The target is a peptidoglycan-binding domain-containing protein from Priestia, possibly just one domain of it: MLIKYGDRGNQVQLIQRMLIHLGYSLFGGADGIFGSSTLKAVEAFQQALYLQVDGLVGPKTLEKLYIKFNKTMF

The starting design is a minibinder of 83 residues: SSEAEEIAEEFFANFAKGNPEHERIAELVKGEVRGKDMNRMLVALMNPKSETARRYVDELERKYGDSPKVREAVELARRIQAQ

Here is the predicted structure of the unmutated complex.
């Protein structure tokens, strides 16, 4: 599963909701549209977690996002 | 929070779609475990051979082992880990 710039739908919205809860600014909020602000937030998250900074939400980025979200929200 | 729990459950369902073993595990733990523990099962399925995955499954069994559904989910998760 790979989620990237230009994608839209429920999986994009869920990623956006997690990023917002982690403190990343998203223009337009969790609108389910993977646009420029979502891309920048994913890249910033990847940088912060020492991941490859490619703006792509693949299995590794998604796993780290879940782990970080879980620690922050619970 | 209930919002965090909703996010966790919905994302697990989406991850599991199309994989019968993952779908069964998601169904077994639904309503049996709380939000952060739902995410722990999900992480364990994403990287089943990792030490983190093994530890999370062990913790879920300790915390929810009274539930027959959770015991079945743990058994399935451990079978995936052993593959």

The site is a mostly helical surface of the target, where nonpolar residues such as Leu14, Met18, Leu62, Tyr66 and Phe69 lie among polar ones such as Asn10, Arg17 and Glu63. Every structure and outcome here is computed, and none is measured. All swaps are in the binder, and each design is made from and compared with the working design, the best so far.

Q: The starting design has no reliably modelled position on the target, so its contacts are unknown. What comes of changing glutamate 3 to glutamine in helix 1 and leucine 42 to alanine in helix 3?

A: The design is less likely to bind, by the model. Its placement stays uncertain, so no contacts explain the drop.

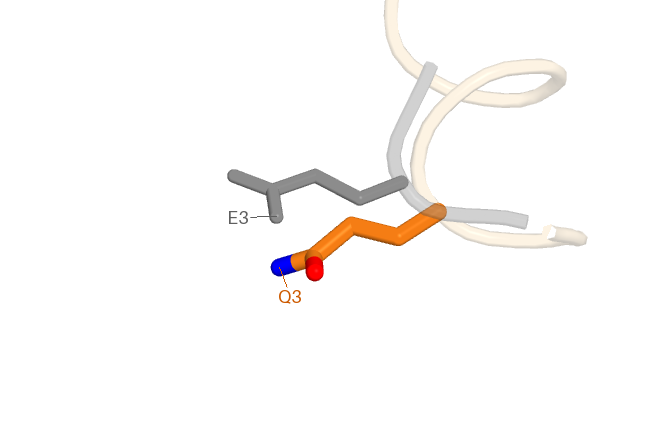
Glutamate 3 to glutamine, with the old side chain gray and the new one orange; target residues, blue in these close-ups, are too distant to be drawn here. Each close-up shows one of several predicted models, with close polar atoms joined by dashes; some don't hold up in repeat predictions, and the text doesn't count them.

Q: What about asparagine 14 to glutamine in helix 1, with valine 43 to tyrosine in helix 3?

A: The score is about level. Neither the longer amide nor the added ring settles the binder on the target, and the starting design stays.

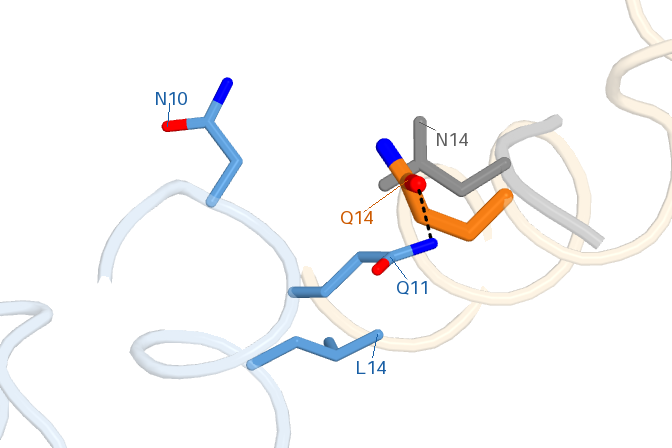
Asparagine 14 to glutamine, with the target's Asn10, Gln11 and Leu14.

Q: How do glutamate 5 to leucine in helix 1 and asparagine 39 to glycine in helix 3 fare?

A: The predicted chance of binding hardly moves. The binder still has no dependable placement, and neither swap is kept.

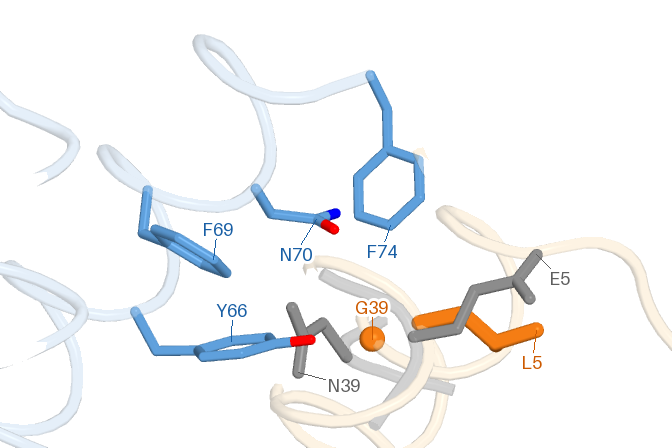
Glutamate 5 to leucine and asparagine 39 to glycine, with the target's Tyr66, Phe69, Asn70 and Phe74.

Q: What happens with alanine 4 to leucine and phenylalanine 11 to tryptophan, both in helix 1?

A: The pair is computed to be unfavorable and is dropped. Both swaps add bulk, but without a trustworthy complex, crowding is only a guess.

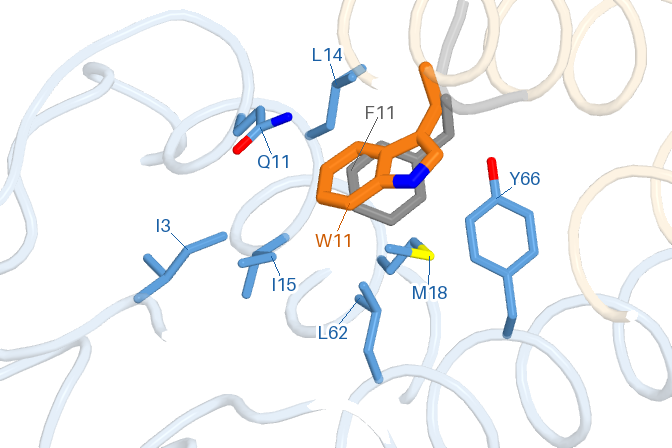
Phenylalanine 11 to tryptophan, with target residues including Leu14, Met18 and Leu62.

Q: And phenylalanine 11 to valine, with lysine 36 to histidine in helix 3?

A: The model sees little difference and still cannot place the binder reliably. The starting design remains the working design.

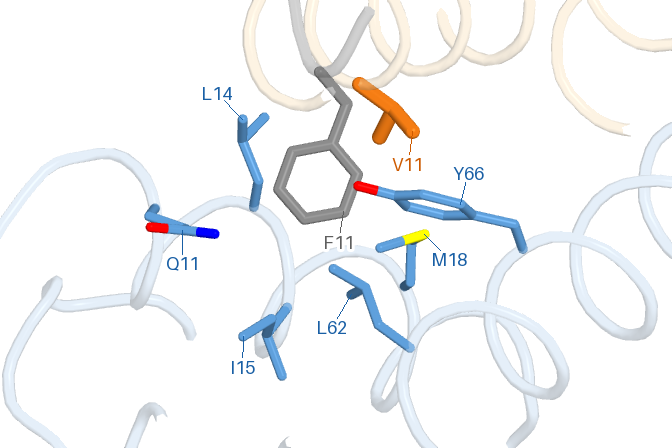
Phenylalanine 11 to valine, with target residues including Gln11, Leu14 and Leu62.

Q: What follows from asparagine 39 to methionine and arginine 40 to tyrosine, neighbors in helix 3 with no known contacts?

A: The modelled interface improves, and this becomes the working design. The binder now has a defined position, with Met39 against the target's Leu62 and Tyr66, and Tyr40 against the target's Ile67. Side chains with more nonpolar surface probably suit this hydrophobic patch, though neither swap can be credited alone.

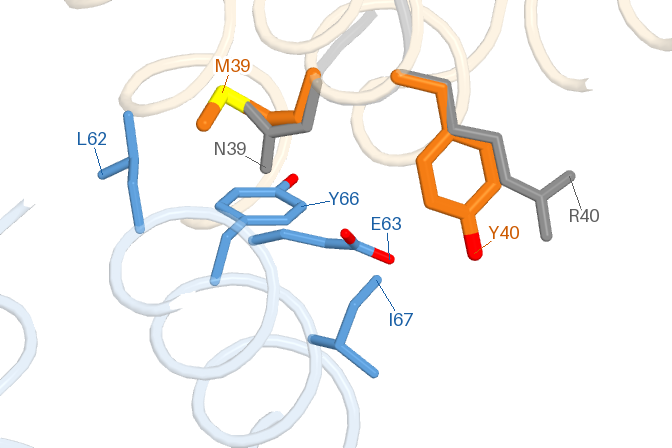
Asparagine 39 to methionine and arginine 40 to tyrosine, with the target's Leu62, Glu63, Tyr66 and Ile67.

Q: In helix 1, Ala4 hydrogen bonds through its backbone to the target's Tyr66, and Ala8 rests against the same residue. What do alanine 4 to threonine and alanine 8 to leucine do?

A: The result is inferior by the score and is set aside. The binder loses its defined position. Helix 1 may lie too close to the target's Tyr66 to fit leucine at 8, or the branched threonine may disturb the helix.

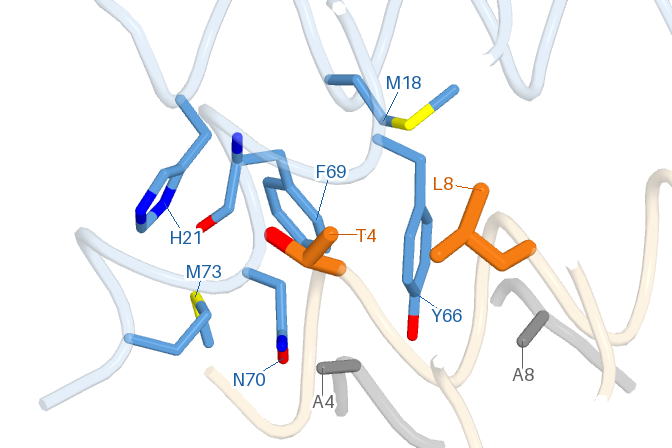
Alanine 4 to threonine and alanine 8 to leucine, with target residues including Tyr66, Phe69 and Met73.

Q: Next to Ala4 and its backbone bond, Glu5 only grazes the target's Tyr66. How do alanine 4 to proline and glutamate 5 to arginine turn out?

A: The design is more likely to bind, by the model, and both swaps carry forward. Pro4 keeps the backbone bond and adds contact with the target's Phe69 and Met73, while Arg5 remains marginal. Proline is often tolerated in a helix's first turn, and its nonpolar ring seems the likelier contributor.

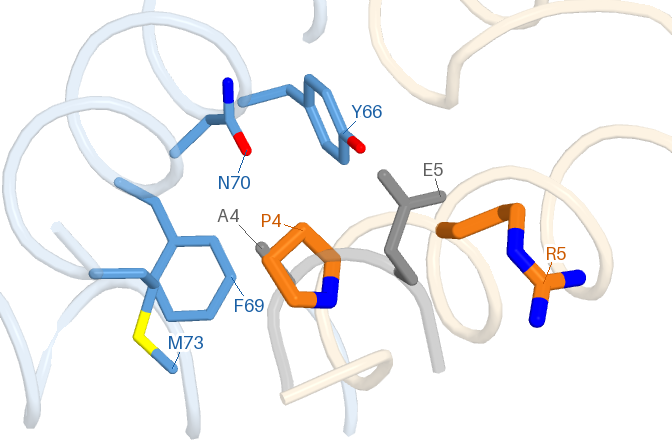
Alanine 4 to proline and glutamate 5 to arginine, with the target's Tyr66, Phe69, Asn70 and Met73.

Q: Ala8 sits against the target's Tyr66, while Tyr56 in helix 4 touches and hydrogen bonds to the target's Glu63. What about alanine 8 to tyrosine with tyrosine 56 to phenylalanine?

A: The modelled interface deteriorates sharply, and the swaps are discarded. No reliable placement survives. A large ring at 8 may not fit, and phenylalanine lacks the hydroxyl that can bond to the target's Glu63, so either could be responsible.

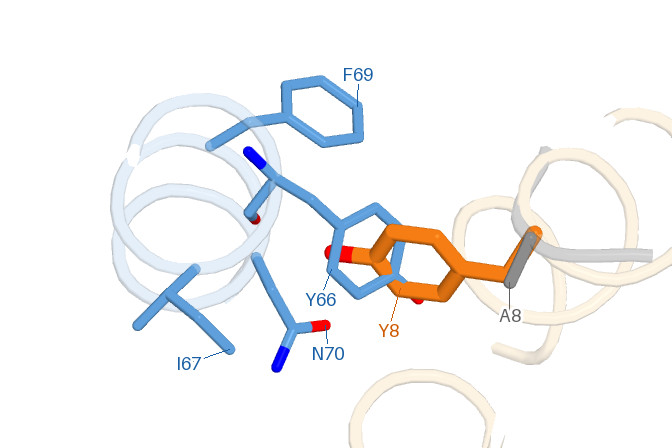
Alanine 8 to tyrosine, with the target's Tyr66, Ile67, Phe69 and Asn70.

Q: Pro4 meets the target's Tyr66, Phe69 and Met73, and Met39 meets the target's Leu62 and Tyr66. What if both revert, proline 4 to alanine and methionine 39 to asparagine?

A: The reversal is computed to be strongly unfavorable and is not kept. The binder's position becomes uncertain again. An earlier design held its place with Ala4, which points to the loss of nonpolar Met39 as the larger problem, without proving it.

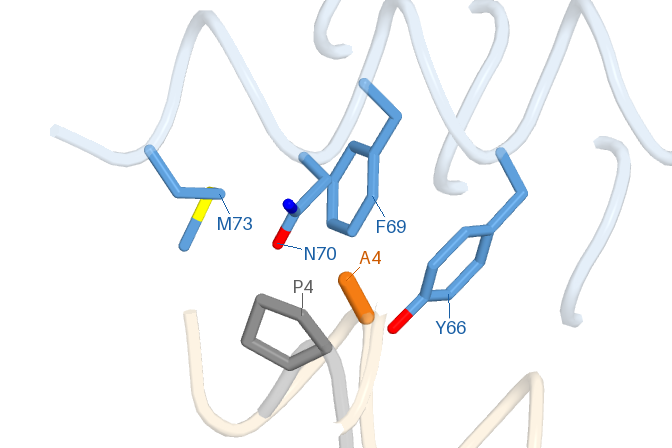
Proline 4 to alanine, with the target's Tyr66, Phe69, Asn70 and Met73.

Q: In helix 1, Arg5 brushes the target's Tyr66, and Phe15 leans on the target's Met1. What results from arginine 5 to leucine and phenylalanine 15 to isoleucine?

A: This design is less likely to bind, by the model, so the working design stands. Both new residues keep the old partners. The binder's Glu10 trades a hydrogen bond to the target's Asn10 for a salt bridge with the target's Arg17, and the binder's Met46 reaches the target's Leu62. These shifts do not clearly explain the decline.

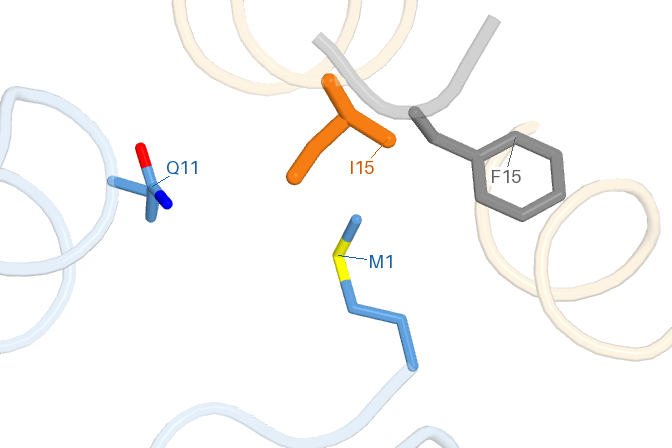
Phenylalanine 15 to isoleucine, with the target's Met1 and Gln11.

Q: Phe11 contacts the target's Gln11, Leu14, Ile15, Met18 and Leu62, while Gln81 in helix 5 has no lasting contact. What is the effect of phenylalanine 11 to leucine and glutamine 81 to methionine?

A: The modelled interface improves greatly, giving a new working design. Leu11 touches only the target's Leu14 and Leu62, and Met81 still has no steady partner. Elsewhere, the binder's Asn14 gains a hydrogen bond to the target's Asn10, and the binder's Met46 meets the target's Leu62. Leucine may let the helices seat better than the rigid ring does, though an indirect effect of Met81 cannot be excluded.

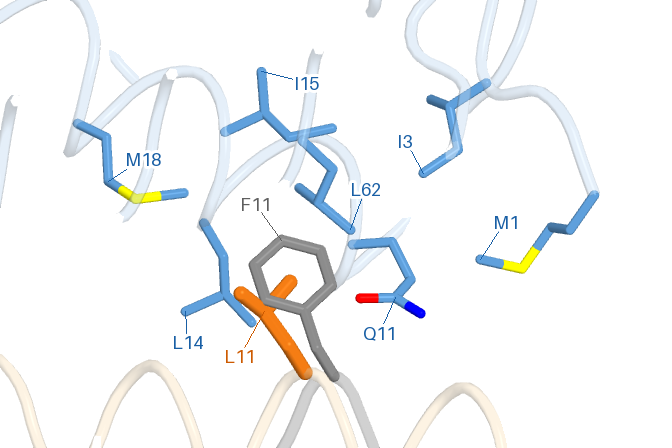
Phenylalanine 11 to leucine, with target residues including Gln11, Leu14, Met18 and Leu62.

Q: Ile7 in helix 1 nestles against the target's Met18, Tyr66 and Phe69, and Tyr56 bonds to the target's Glu63. How do isoleucine 7 to valine and tyrosine 56 to methionine fare?

A: They are far inferior by the score and are dropped. The binder sits differently, with Val7 on the target's Met73 and Met56 on the target's Tyr66. Shortening a central hydrophobic side chain while removing a partner for the target's Glu63 plausibly undermines the earlier arrangement.

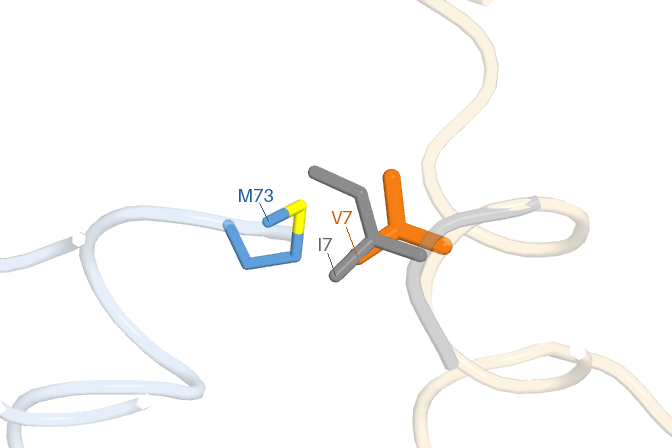
Isoleucine 7 to valine, with the target's Met73.

Q: Tyr40 lies against the target's Glu63 and Ile67, and Leu42 just reaches the target's Leu62. What comes of tyrosine 40 to serine and leucine 42 to glutamine?

A: Binding becomes much less likely, by the model, and neither swap stays. The binder can no longer be placed with confidence. Serine probably cannot cover the surface that the ring does, and a polar residue at 42 may also weaken the binder's own packing.

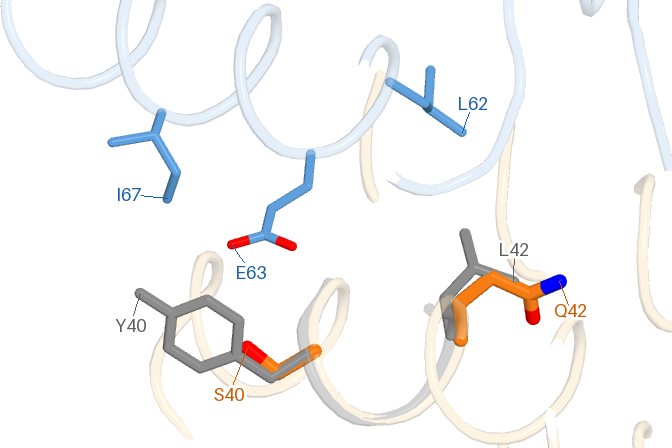
Tyrosine 40 to serine and leucine 42 to glutamine, with the target's Leu62, Glu63 and Ile67.

Q: In helix 3, Gly35 skims the target's Tyr66, and Val43 presses on the target's Glu63. What about glycine 35 to methionine and valine 43 to asparagine?

A: The modelled interface deteriorates badly, leaving the working design unchanged. Met35 does contact the target's Tyr66, and Asn43 hydrogen bonds to the target's Glu63 and the backbone of its Pro59. However, the binder's Glu3 and Glu10 lose touch with the target's Met73 and Asn10, respectively. Local gains in helix 3 may come at the cost of how helix 1 sits.

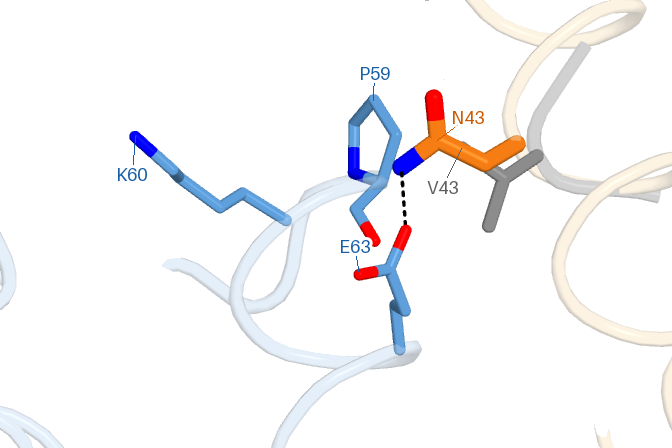
Valine 43 to asparagine, with the target's Pro59, Lys60 and Glu63.

Q: Asn47, in a loop, lightly touches the target's Pro59, and Tyr56 hydrogen bonds to the target's Glu63. What do asparagine 47 to aspartate and tyrosine 56 to lysine bring?

A: The pair is computed to be favorable and enters the working design. Lys56 forms a salt bridge with the target's Glu63, while Asp47 stays peripheral. The binder's Ile7 and Val43 gain contact with the target's Leu14 and Pro59, respectively, while its Glu10 and Leu11 lose the target's Asn10 and Leu62. The charge pairing is the likeliest reason for the gain, though it is not tested alone.

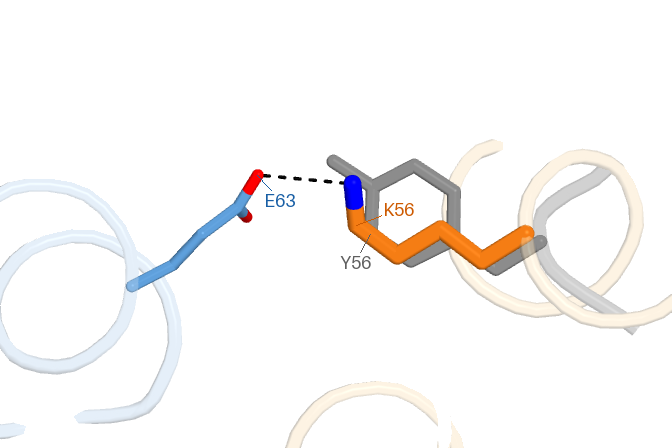
Tyrosine 56 to lysine, with the target's Glu63.

Q: Pro4 and Met39 both meet the target's Tyr66, with Pro4 also on the target's Phe69 and Met73, and Met39 on its Leu62. What happens with proline 4 to valine and methionine 39 to lysine?

A: The design is far inferior by the score and is discarded. Its placement is no longer reliable. Lysine would bring a charge into a hydrophobic patch, and valine may replace proline poorly, but the two effects cannot be separated.

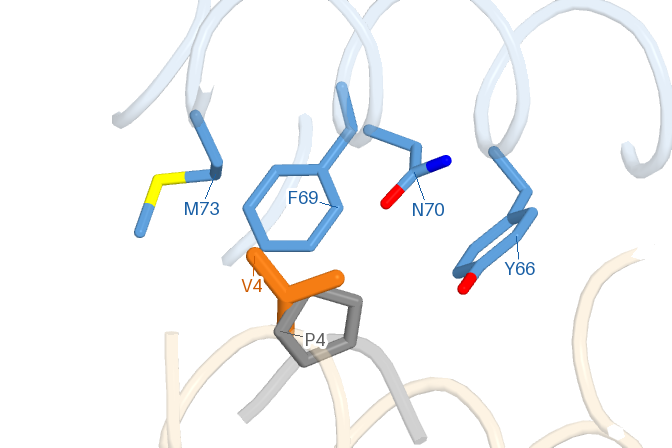
Proline 4 to valine, with the target's Tyr66, Phe69, Asn70 and Met73.

The best design overall carries Pro4, Arg5, Leu11, Met39, Tyr40, Asp47, Lys56 and Met81. It has a confidently modelled interface and is predicted to be far more likely to bind than the start.

Its sequence is: SSEPREIAEELFANFAKGNPEHERIAELVKGEVRGKDMMYMLVALMDPKSETARRKVDELERKYGDSPKVREAVELARRIMAQ

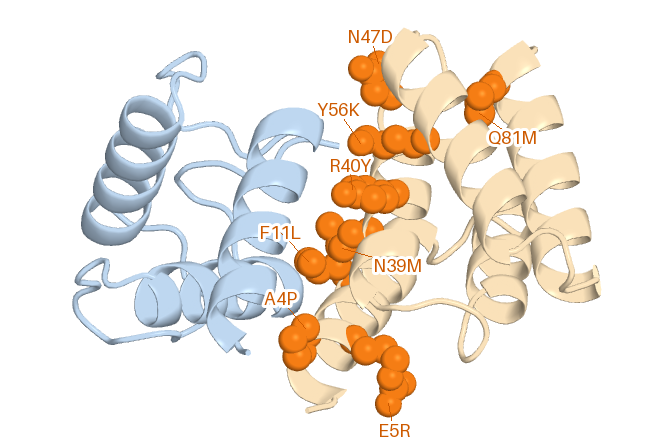
The final complex, with the target pale blue, the binder pale orange and side chains that differ from the start as orange spheres.

Q: What does this target want from a binder?

A: The predictions favor a hydrophobic center, supplied by helices 1 and 3, with charge pairs at its edges. Because swaps come in pairs, each single preference is an inference.

In helix 1, the model favors compact Pro4 against the target's Phe69 and Met73, with a backbone bond to the target's Tyr66, and small Ala8 beside that tyrosine. Ile7 spans the target's Leu14, Arg17, Met18, Tyr66 and Phe69, and medium-sized Leu11 rests on the target's Gln11 and Leu14. Phe15 covers the target's Met1.

In helix 3, it favors flexible, nonpolar Met39 on the target's Leu62 and Tyr66, and aromatic Tyr40 on the target's Glu63 and Ile67. Nonpolar Val43 and Met46 extend the contact to the target's Pro59. At the edges, the binder's Glu3 pairs with the target's Arg17, and the binder's Lys56 with the target's Glu63.

The predictions disfavor designs with bulk at binder position 8, a shorter side chain at 7, polar or charged residues at 39, small polar ones at 40 or 43, or a residue at 56 that cannot bond to the target's Glu63.